The target is a bacterial peptidase A2 domain-containing protein.

Target sequence: MKFKYSQYPTPDGASLYRPSIPITFQNGSKSITVEALIDSGADFTVLPIEIAGVLGIKLNIKNKESFQGAGGNPFNVYPSPTKLEHILRQDGFRPINWKANVYFAESQPMILLGNKGFLDQFEIRLRGKQREIEIVR

Starting nanobody, numbered sequentially along the chain: QVQLQESGGGLVQAGGSLRLSCAASGITFENSRLAWYRQTPGKQRERIAIILPLGGTDYVDSVKGRFTISRDDAKNTMYLQMNSLIPEDTAVYYCNLREPTGSGTEEFWGRGTQVTVSS

Backbone model:
Amino acid sequence: MKFKYSQYPTPDGASLYRPSIPITFQNGSKSITVEALIDSGADFTVLPIEIAGVLGIKLNIKNKESFQGAGGNPFNVYPSPTKLEHILRQDGFRPINWKANVYFAESQPMILLGNKGFLDQFEIRLRGKQREIEIVR
Amino acid sequence: QVQLQESGGGLVQAGGSLRLSCAASGITFENSRLAWYRQTPGKQRERIAIILPLGGTDYVDSVKGRFTISRDDAKNTMYLQMNSLIPEDTAVYYCNLREPTGSGTEEFWGRGTQVTVSS
Repeated sequence: MKFKYSQYPTPDGASLYRPSIPITFQNGSKSITVEALIDSGADFTVLPIEIAGVLGIKLNIKNKESFQGAGGNPFNVYPSPTKLEHILRQDGFRPINWKANVYFAESQPMILLGNKGFLDQFEIRLRGKQREIEIVR
Repeated sequence: QVQLQESGGGLVQAGGSLRLSCAASGITFENSRLAWYRQTPGKQRERIAIILPLGGTDYVDSVKGRFTISRDDAKNTMYLQMNSLIPEDTAVYYCNLREPTGSGTEEFWGRGTQVTVSS
């Protein structure tokens, strides 16, 4: 499967590009499709906690953990209680489905695909010159 | 357009109680993370209480056992019950809401309500 980099604005008014892909997360009959950033600097997949609400996932407050944010400030996360269904789709290809644990961040707003549960499942080629992502199973 | 409005602040004697409300318009609470912050002059806003989208709550240690956050999704209103108030609780209290988007979250703030605890 091949995807194009996503375009986003910068404070300078220029456009920048980053390797984001559409991912569907599913819990039973509930699902959401989001643009998620491929982030080799993230140890785990991290979702904003509001996505747990959309998916009907009840989080256990006793399982709160602390991750290190930018500038060294900690932020709270909650592990998914069970492995979460991931679905990668593109027209003309069979969907790729897998289950992996994710973390839901209390205050970190980005949707990140990290090393454990995503990058460790695929061969991924980032072609910065072409602004192209290739995902090989 | 999303708007958040706090109410229920005022002057109270130490040991007293107040109940803050935050009413929302232009959005529903259903999938939102809700929080109360407070700020004293010259300091950064501190998140003191949070309620997760499906009802789990958490507090900073300084208010744990004294403050209770709650939500009423039918009225689009969040509450903060503040008991056993002390002068150190004197601050402007802000409600805060985050909701999911296709690529992250969007954050909204109320205008704040003053709470003053006299000794």

None of these binders has been made or tested, and all structures and binding effects are computed predictions.

Does the R33->I variant bind the target more tightly or more loosely than the running best, which for now is the starting nanobody?

Result: Far more loosely, according to the prediction. R33, in the binder's CDR1, lies against target helix residues I49 and E50 and hydrogen-bonds to the backbone of target E106. With isoleucine, the binder finds no reliable placement. A short hydrocarbon side chain cannot make that bond, which may explain the loss.

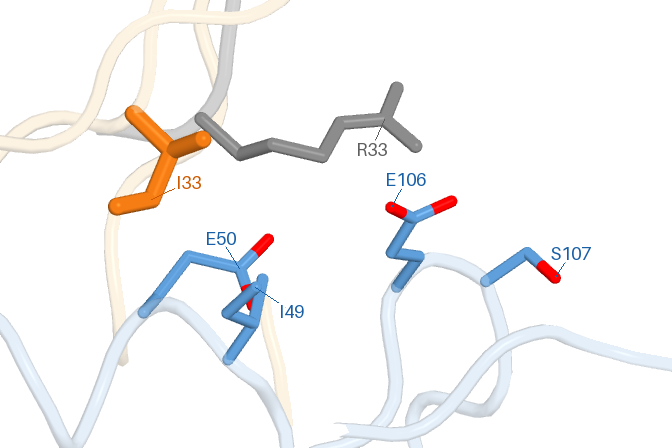
R33->I beside target I49, E50, E106 and S107, with the old side chain in gray, the new one in orange and the target's residues in blue. The close-ups each come from a single predicted structure, whose polar contacts are dashed; some don't hold up in repeat predictions, and the text doesn't count them.

If we introduce S32->L, should we expect the binder to improve?

Result: No, expect a steep decline. S32 of CDR1 has no lasting contact with the target, yet the leucine variant has no dependable bound structure. The contacts do not explain this, though a larger side chain might disturb the loop that carries the binder's R33.

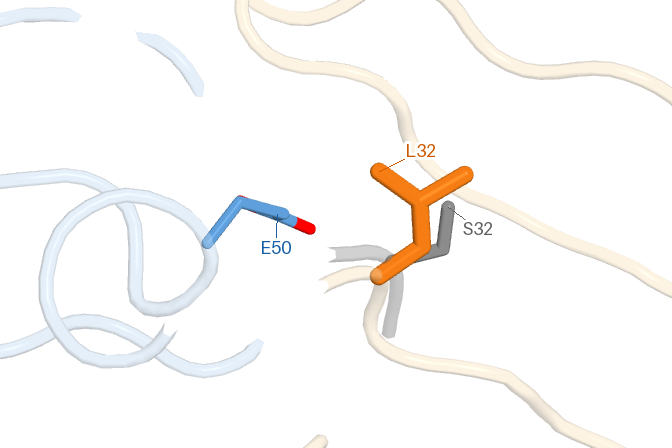
S32->L near target E50, with the variant laid onto the earlier design's pose.

What's the verdict on G104->K?

Result: Unfavorable, with much weaker predicted binding. G104, in CDR3, only grazes target P48, P109 and I111, and with lysine the binding mode becomes uncertain. A long, charged side chain may fit poorly beside these nonpolar residues, or the loop may need glycine's flexibility.

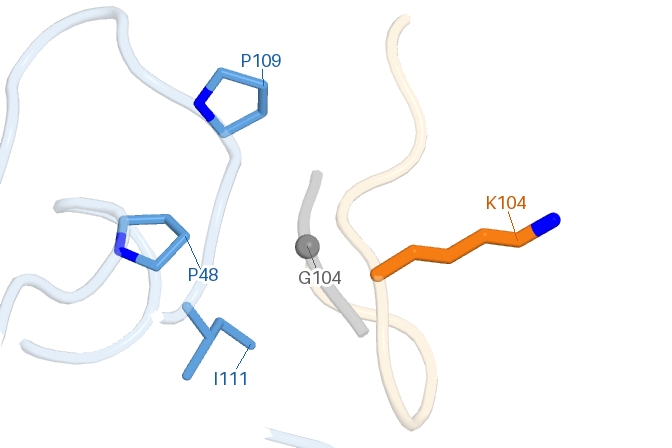
G104->K with target P48, P109 and I111.

Does G56->E raise binding?

Result: It does, in the prediction. The binder's G56, in CDR2, has no persistent target contact, whereas glutamate brushes K58, L59 and I61 on a target loop. Elsewhere, the binder's R98 gains a salt bridge with target E50 and a hydrogen bond to the backbone of target E106. An acidic side chain plausibly suits the neighborhood of a lysine, but its contacts are light, so some of the benefit may be indirect. G56->E joins the running best.

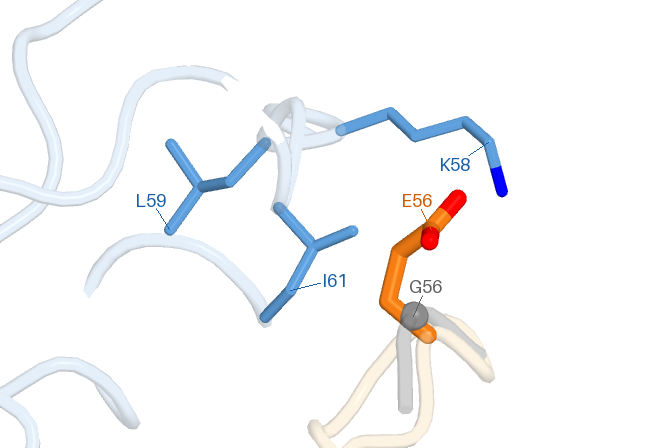
G56->E with target K58, L59 and I61.

Is it true or false that the S103->M variant and the running best bind about equally?

Result: True, their predicted binding is about equal. S103 of CDR3 skims target E35 and I111, while methionine rests against the target's strand residues Y8 and E35. Its flexible side chain suits an aromatic neighbor, but the added contact brings no evident gain. The running best keeps serine.

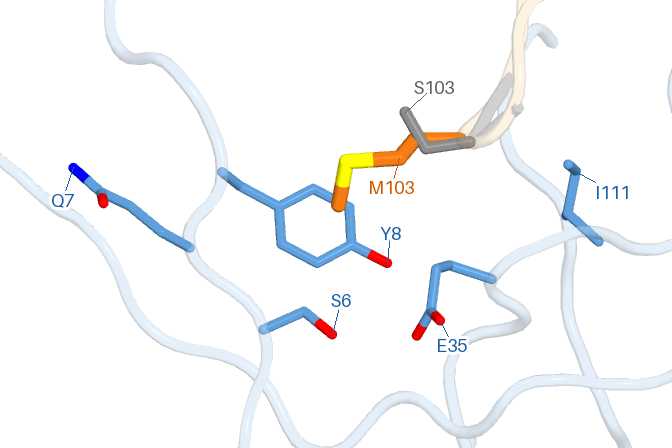
S103->M with target S6, Q7, Y8, E35 and I111.

Would E56->W/T101->L impair recognition of the target?

Result: Yes, modelled recognition is severely impaired. The binder's E56 sits lightly against target K58, L59 and I61, and T101 in CDR3 just reaches target V34. The double mutant has no well-defined position on the target. Tryptophan replaces a charge with a large ring and leucine removes a hydroxyl, but either change, or both, could be responsible.

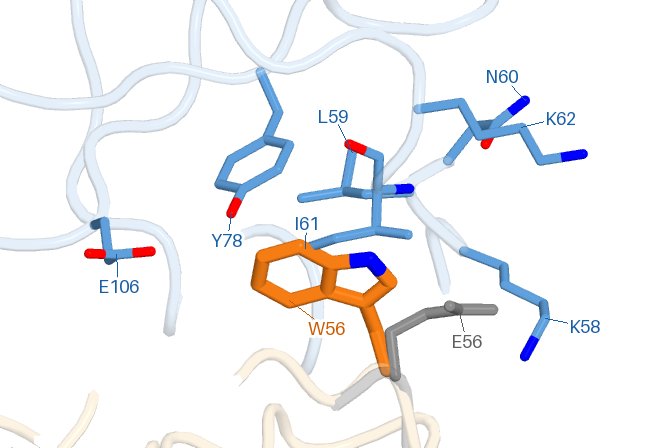
E56->W near target K58, L59, I61 and Y78, with the variant laid onto the earlier design's pose.

Is the L52->F variant a tighter or a looser binder than the running best?

Result: A tighter one, by prediction. In the running best, L52 of CDR2 leans only on target I49. Phenylalanine keeps that contact and extends to target L59, I61 and Y78. The broad ring probably covers this hydrophobic patch more fully than leucine can. The binder's framework residue R47 also settles against target E106, and its L54 against target G53. L52->F is carried forward alongside G56->E.

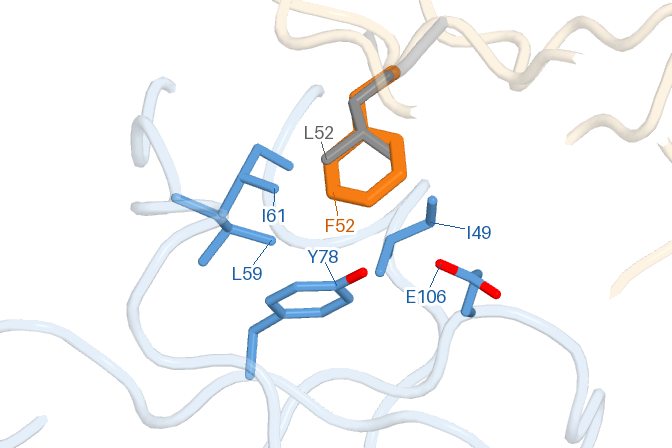
L52->F with target I49, L59, I61, Y78 and E106.

Should we expect an improvement from S103->G/T105->L?

Result: No, a large decline is expected. In CDR3, S103 has only glancing contact with target E35 and I111, but T105 lies against target P48 and forms a backbone-to-backbone hydrogen bond with target P109. With both replaced, no convincing complex emerges. Glycine might loosen the loop, or leucine might crowd the prolines. That position 103 tolerates methionine does not show that it tolerates glycine, so the cause stays open.

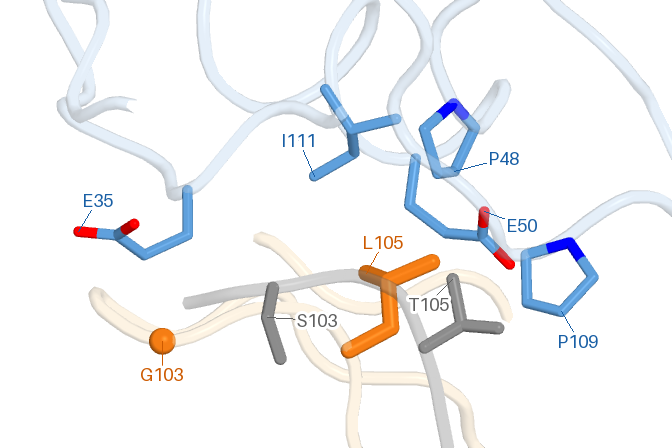
S103->G/T105->L with target E35, P48, E50, P109 and I111.

How does S32->K fare?

Result: Unfavorably, with a sharp fall in computed binding. The binder's S32 has no regular target contact to lose, yet lysine leaves the docking unresolved, as leucine does. Since a charged and a hydrophobic replacement fare alike, serine's small size or its role in shaping CDR1 may be what matters.

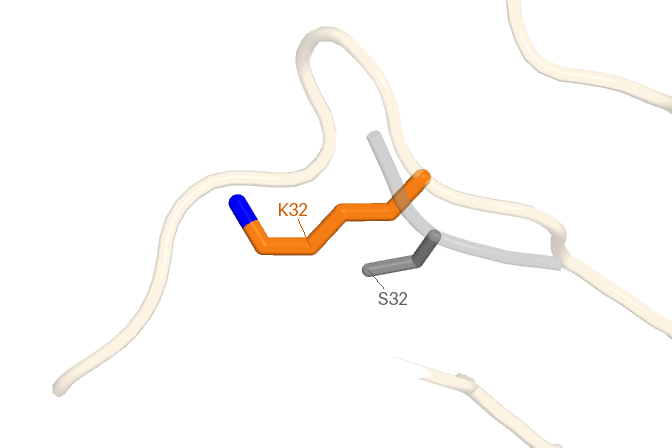
S32->K, with no target residue close enough to be drawn.

Does L54->I strengthen binding?

Result: It doesn't; it greatly lowers predicted binding. L54 of CDR2 nestles against target G53, G56, I57 and K58, where a helix gives way to a loop, and its backbone hydrogen-bonds to that K58. The isoleucine variant cannot be placed with confidence. Isoleucine is just as large and similarly hydrophobic but branches nearer the backbone, which suggests that this site is sensitive to shape.

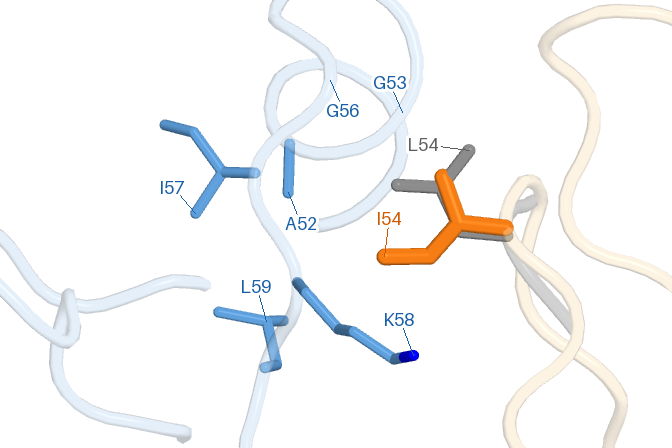
L54->I with target G53, G56, I57 and K58.

True or false: does the P53->L/G102->P variant bind about as well as the running best?

Result: False, it is predicted to bind far worse. The binder's P53, in CDR2, sits against target I49 and G53, while its G102, in CDR3, makes a backbone-to-backbone hydrogen bond with target E35. The variant yields no trustworthy binding mode. Leucine removes a constraint from CDR2, and proline stiffens CDR3 and has no backbone NH to donate. Either could do harm, and this pair does not separate them.

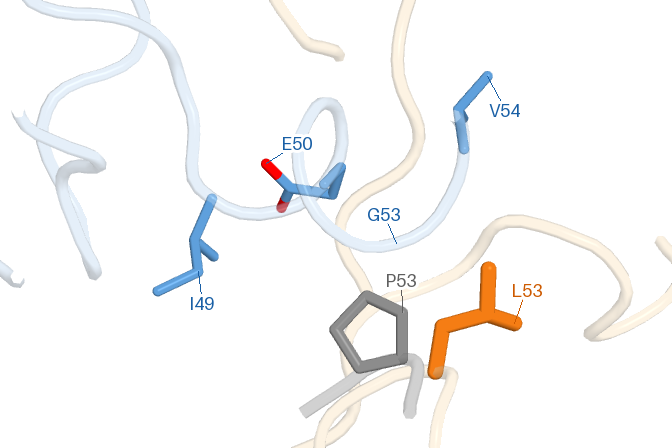
P53->L with target I49, E50, G53 and V54.

Is it true that P53->N would impair recognition?

Result: True, predicted recognition suffers heavily. The binder's proline touches I49 and G53 on the target helix, and with asparagine the model no longer settles on a complex. Proline's ring probably both fits this surface and holds the turn between the binder's F52 and L54. Neither asparagine nor the leucine tried earlier can restrain the backbone that way.

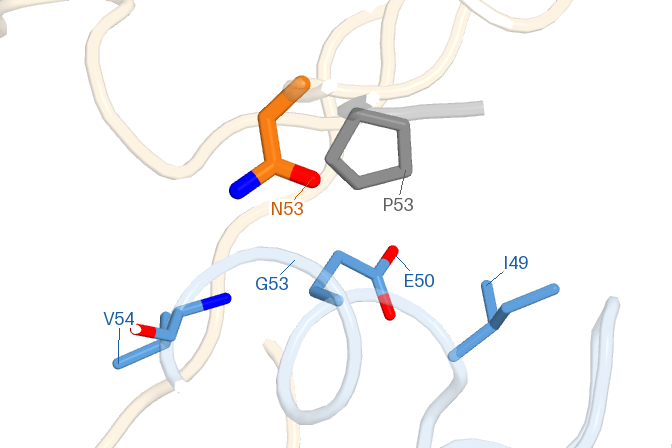
P53->N with target I49, E50, G53 and V54.

Does the L54->R variant hold the target more tightly or more loosely than the running best?

Result: Much more loosely, as modelled. Arginine keeps leucine's contacts with target G53 and G56, but loses those with target I57 and K58, including the backbone hydrogen bond. It also brings its positive charge close to target K30. Farther off, the binder's R47 no longer rests against target E106, and its R98 loses a hydrogen bond to the backbone of target A105. Repulsion may contribute, but the drop with uncharged isoleucine suggests that losing leucine's fit is costly in itself.

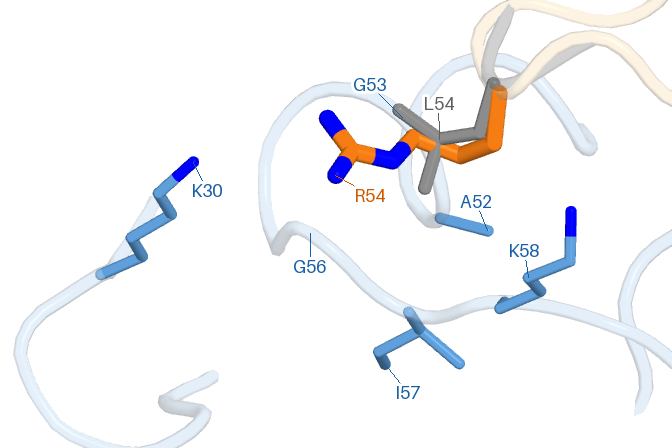
L54->R with target K30, G53, G56, I57 and K58.

If we introduce L54->Q, can we expect a better binder?

Result: No, expect a much weaker one. Leucine's snug contact with target G53, G56, I57 and K58 gives way to an uncertain docking. Glutamine is uncharged and does not branch near the backbone, but it is polar at the tip. Taken together, the replacements at binder position 54 suggest a need for both leucine's shape and its nonpolar character.

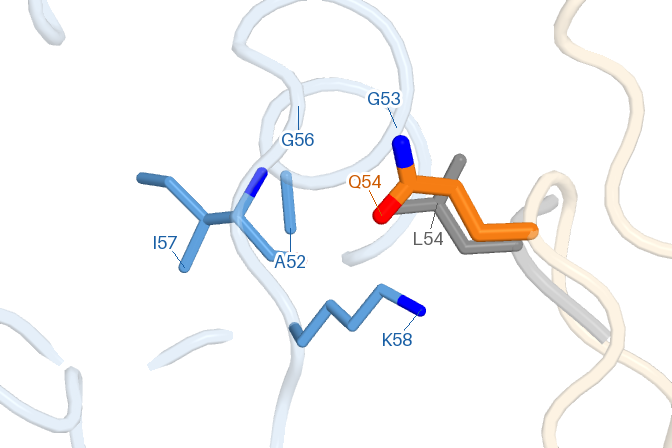
L54->Q with target A52, G53, G56, I57 and K58.

What's the verdict on R33->K/R98->E?

Result: Strongly unfavorable for predicted binding. The binder's R33 contacts target I49 and E50 and bonds to the backbone of target E106. Its R98, in CDR3, lies against target E50 and S107, forms a salt bridge with that E50, and hydrogen-bonds to the target backbone at A105, E106 and S107. The double mutant has no credible bound arrangement. Lysine keeps the charge but lacks arginine's fan of hydrogen-bond donors, and glutamate puts a negative charge into an acidic region. Both are plausible causes, and their shares are unknown.

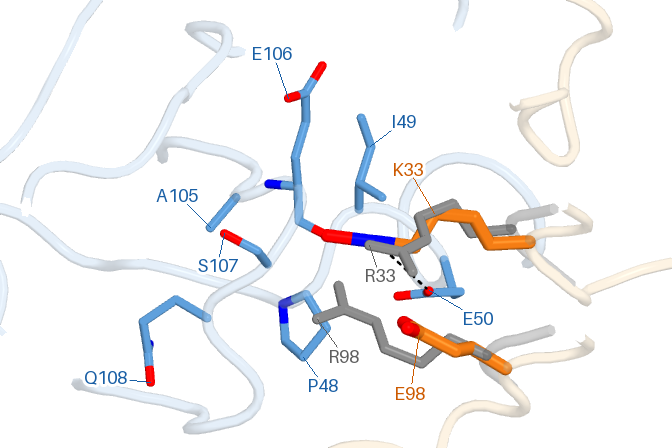
R33->K/R98->E with target I49, E50, A105, E106 and S107.

Does P100->L/G102->R raise binding?

Result: It does, according to the model. In CDR3, P100 touches target E50, and leucine reaches target I51 as well. Arginine at 102 preserves glycine's backbone hydrogen bond with target E35, while its side chain lies along that glutamate and forms a salt bridge with it. The binder's T105 gains contact with target P109, although its R33 loses contact with target E50 and its R98 loses the bond to the backbone of target E106. Added hydrophobic contact and charge pairing could both help, but neither mutation is tried alone. Both enter the running best.

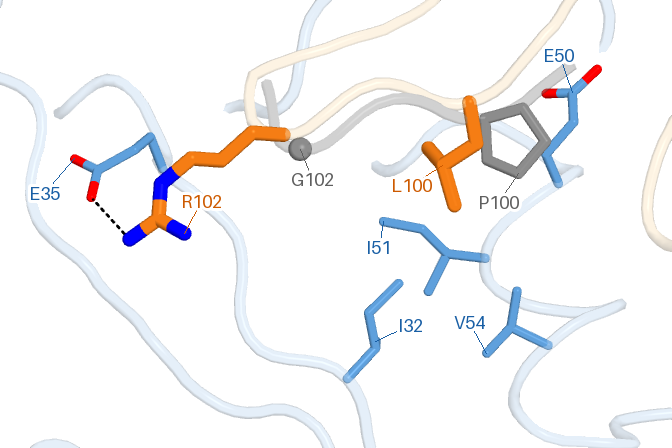
P100->L/G102->R with target I32, E35, E50, I51 and V54.

Which design is best overall?

It is the one carrying L52->F/G56->E/P100->L/G102->R, which has a confidently modelled interface and is predicted to bind far better than the starting nanobody.

Final sequence: QVQLQESGGGLVQAGGSLRLSCAASGITFENSRLAWYRQTPGKQRERIAIIFPLGETDYVDSVKGRFTISRDDAKNTMYLQMNSLIPEDTAVYYCNLRELTRSGTEEFWGRGTQVTVSS

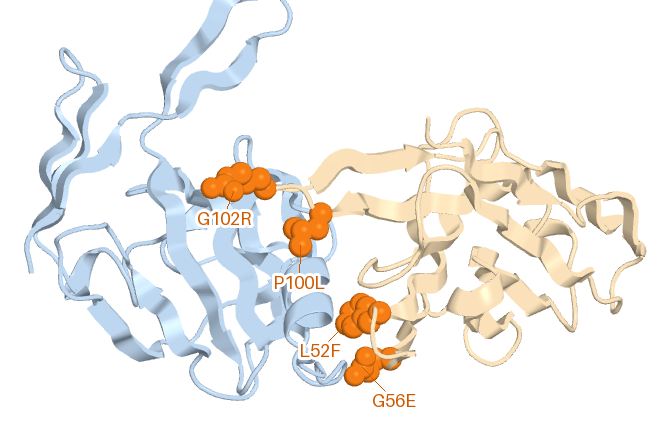
The whole final complex, with the target in pale blue, the binder in pale orange and the side chains that differ from the start as orange spheres.

What does this target want from a binder?

The predictions favor a closely fitted CDR2, with an aromatic ring at 52 over target I49, L59, I61 and Y78, proline at 53 against the target helix, and leucine at 54 against the loop that follows. They prefer glutamate to glycine at binder position 56, where in the final design it touches target K58 and I61 and hydrogen-bonds to the backbone of target L59. The binder's R47 and D58, never varied here, form salt bridges with target E106 and K64, respectively.

They also favor keeping the binder's arginines at 33 and 98, which bond to the target backbone around E106 and S107. In CDR3, they favor leucine at 100, beside target E50 and I51, together with arginine at 102, paired with target E35. Backbone hydrogen bonds from binder positions 102 and 105 help seat this loop.

The predictions argue against isoleucine at binder position 33, asparagine at 53, any of the tried replacements for L54, and larger side chains in place of S32 or G104, even though those small residues make little or no contact. Extra contact alone is not enough, as methionine at 103 shows. The favored changes extend the interface while leaving the closely fitted residues in place.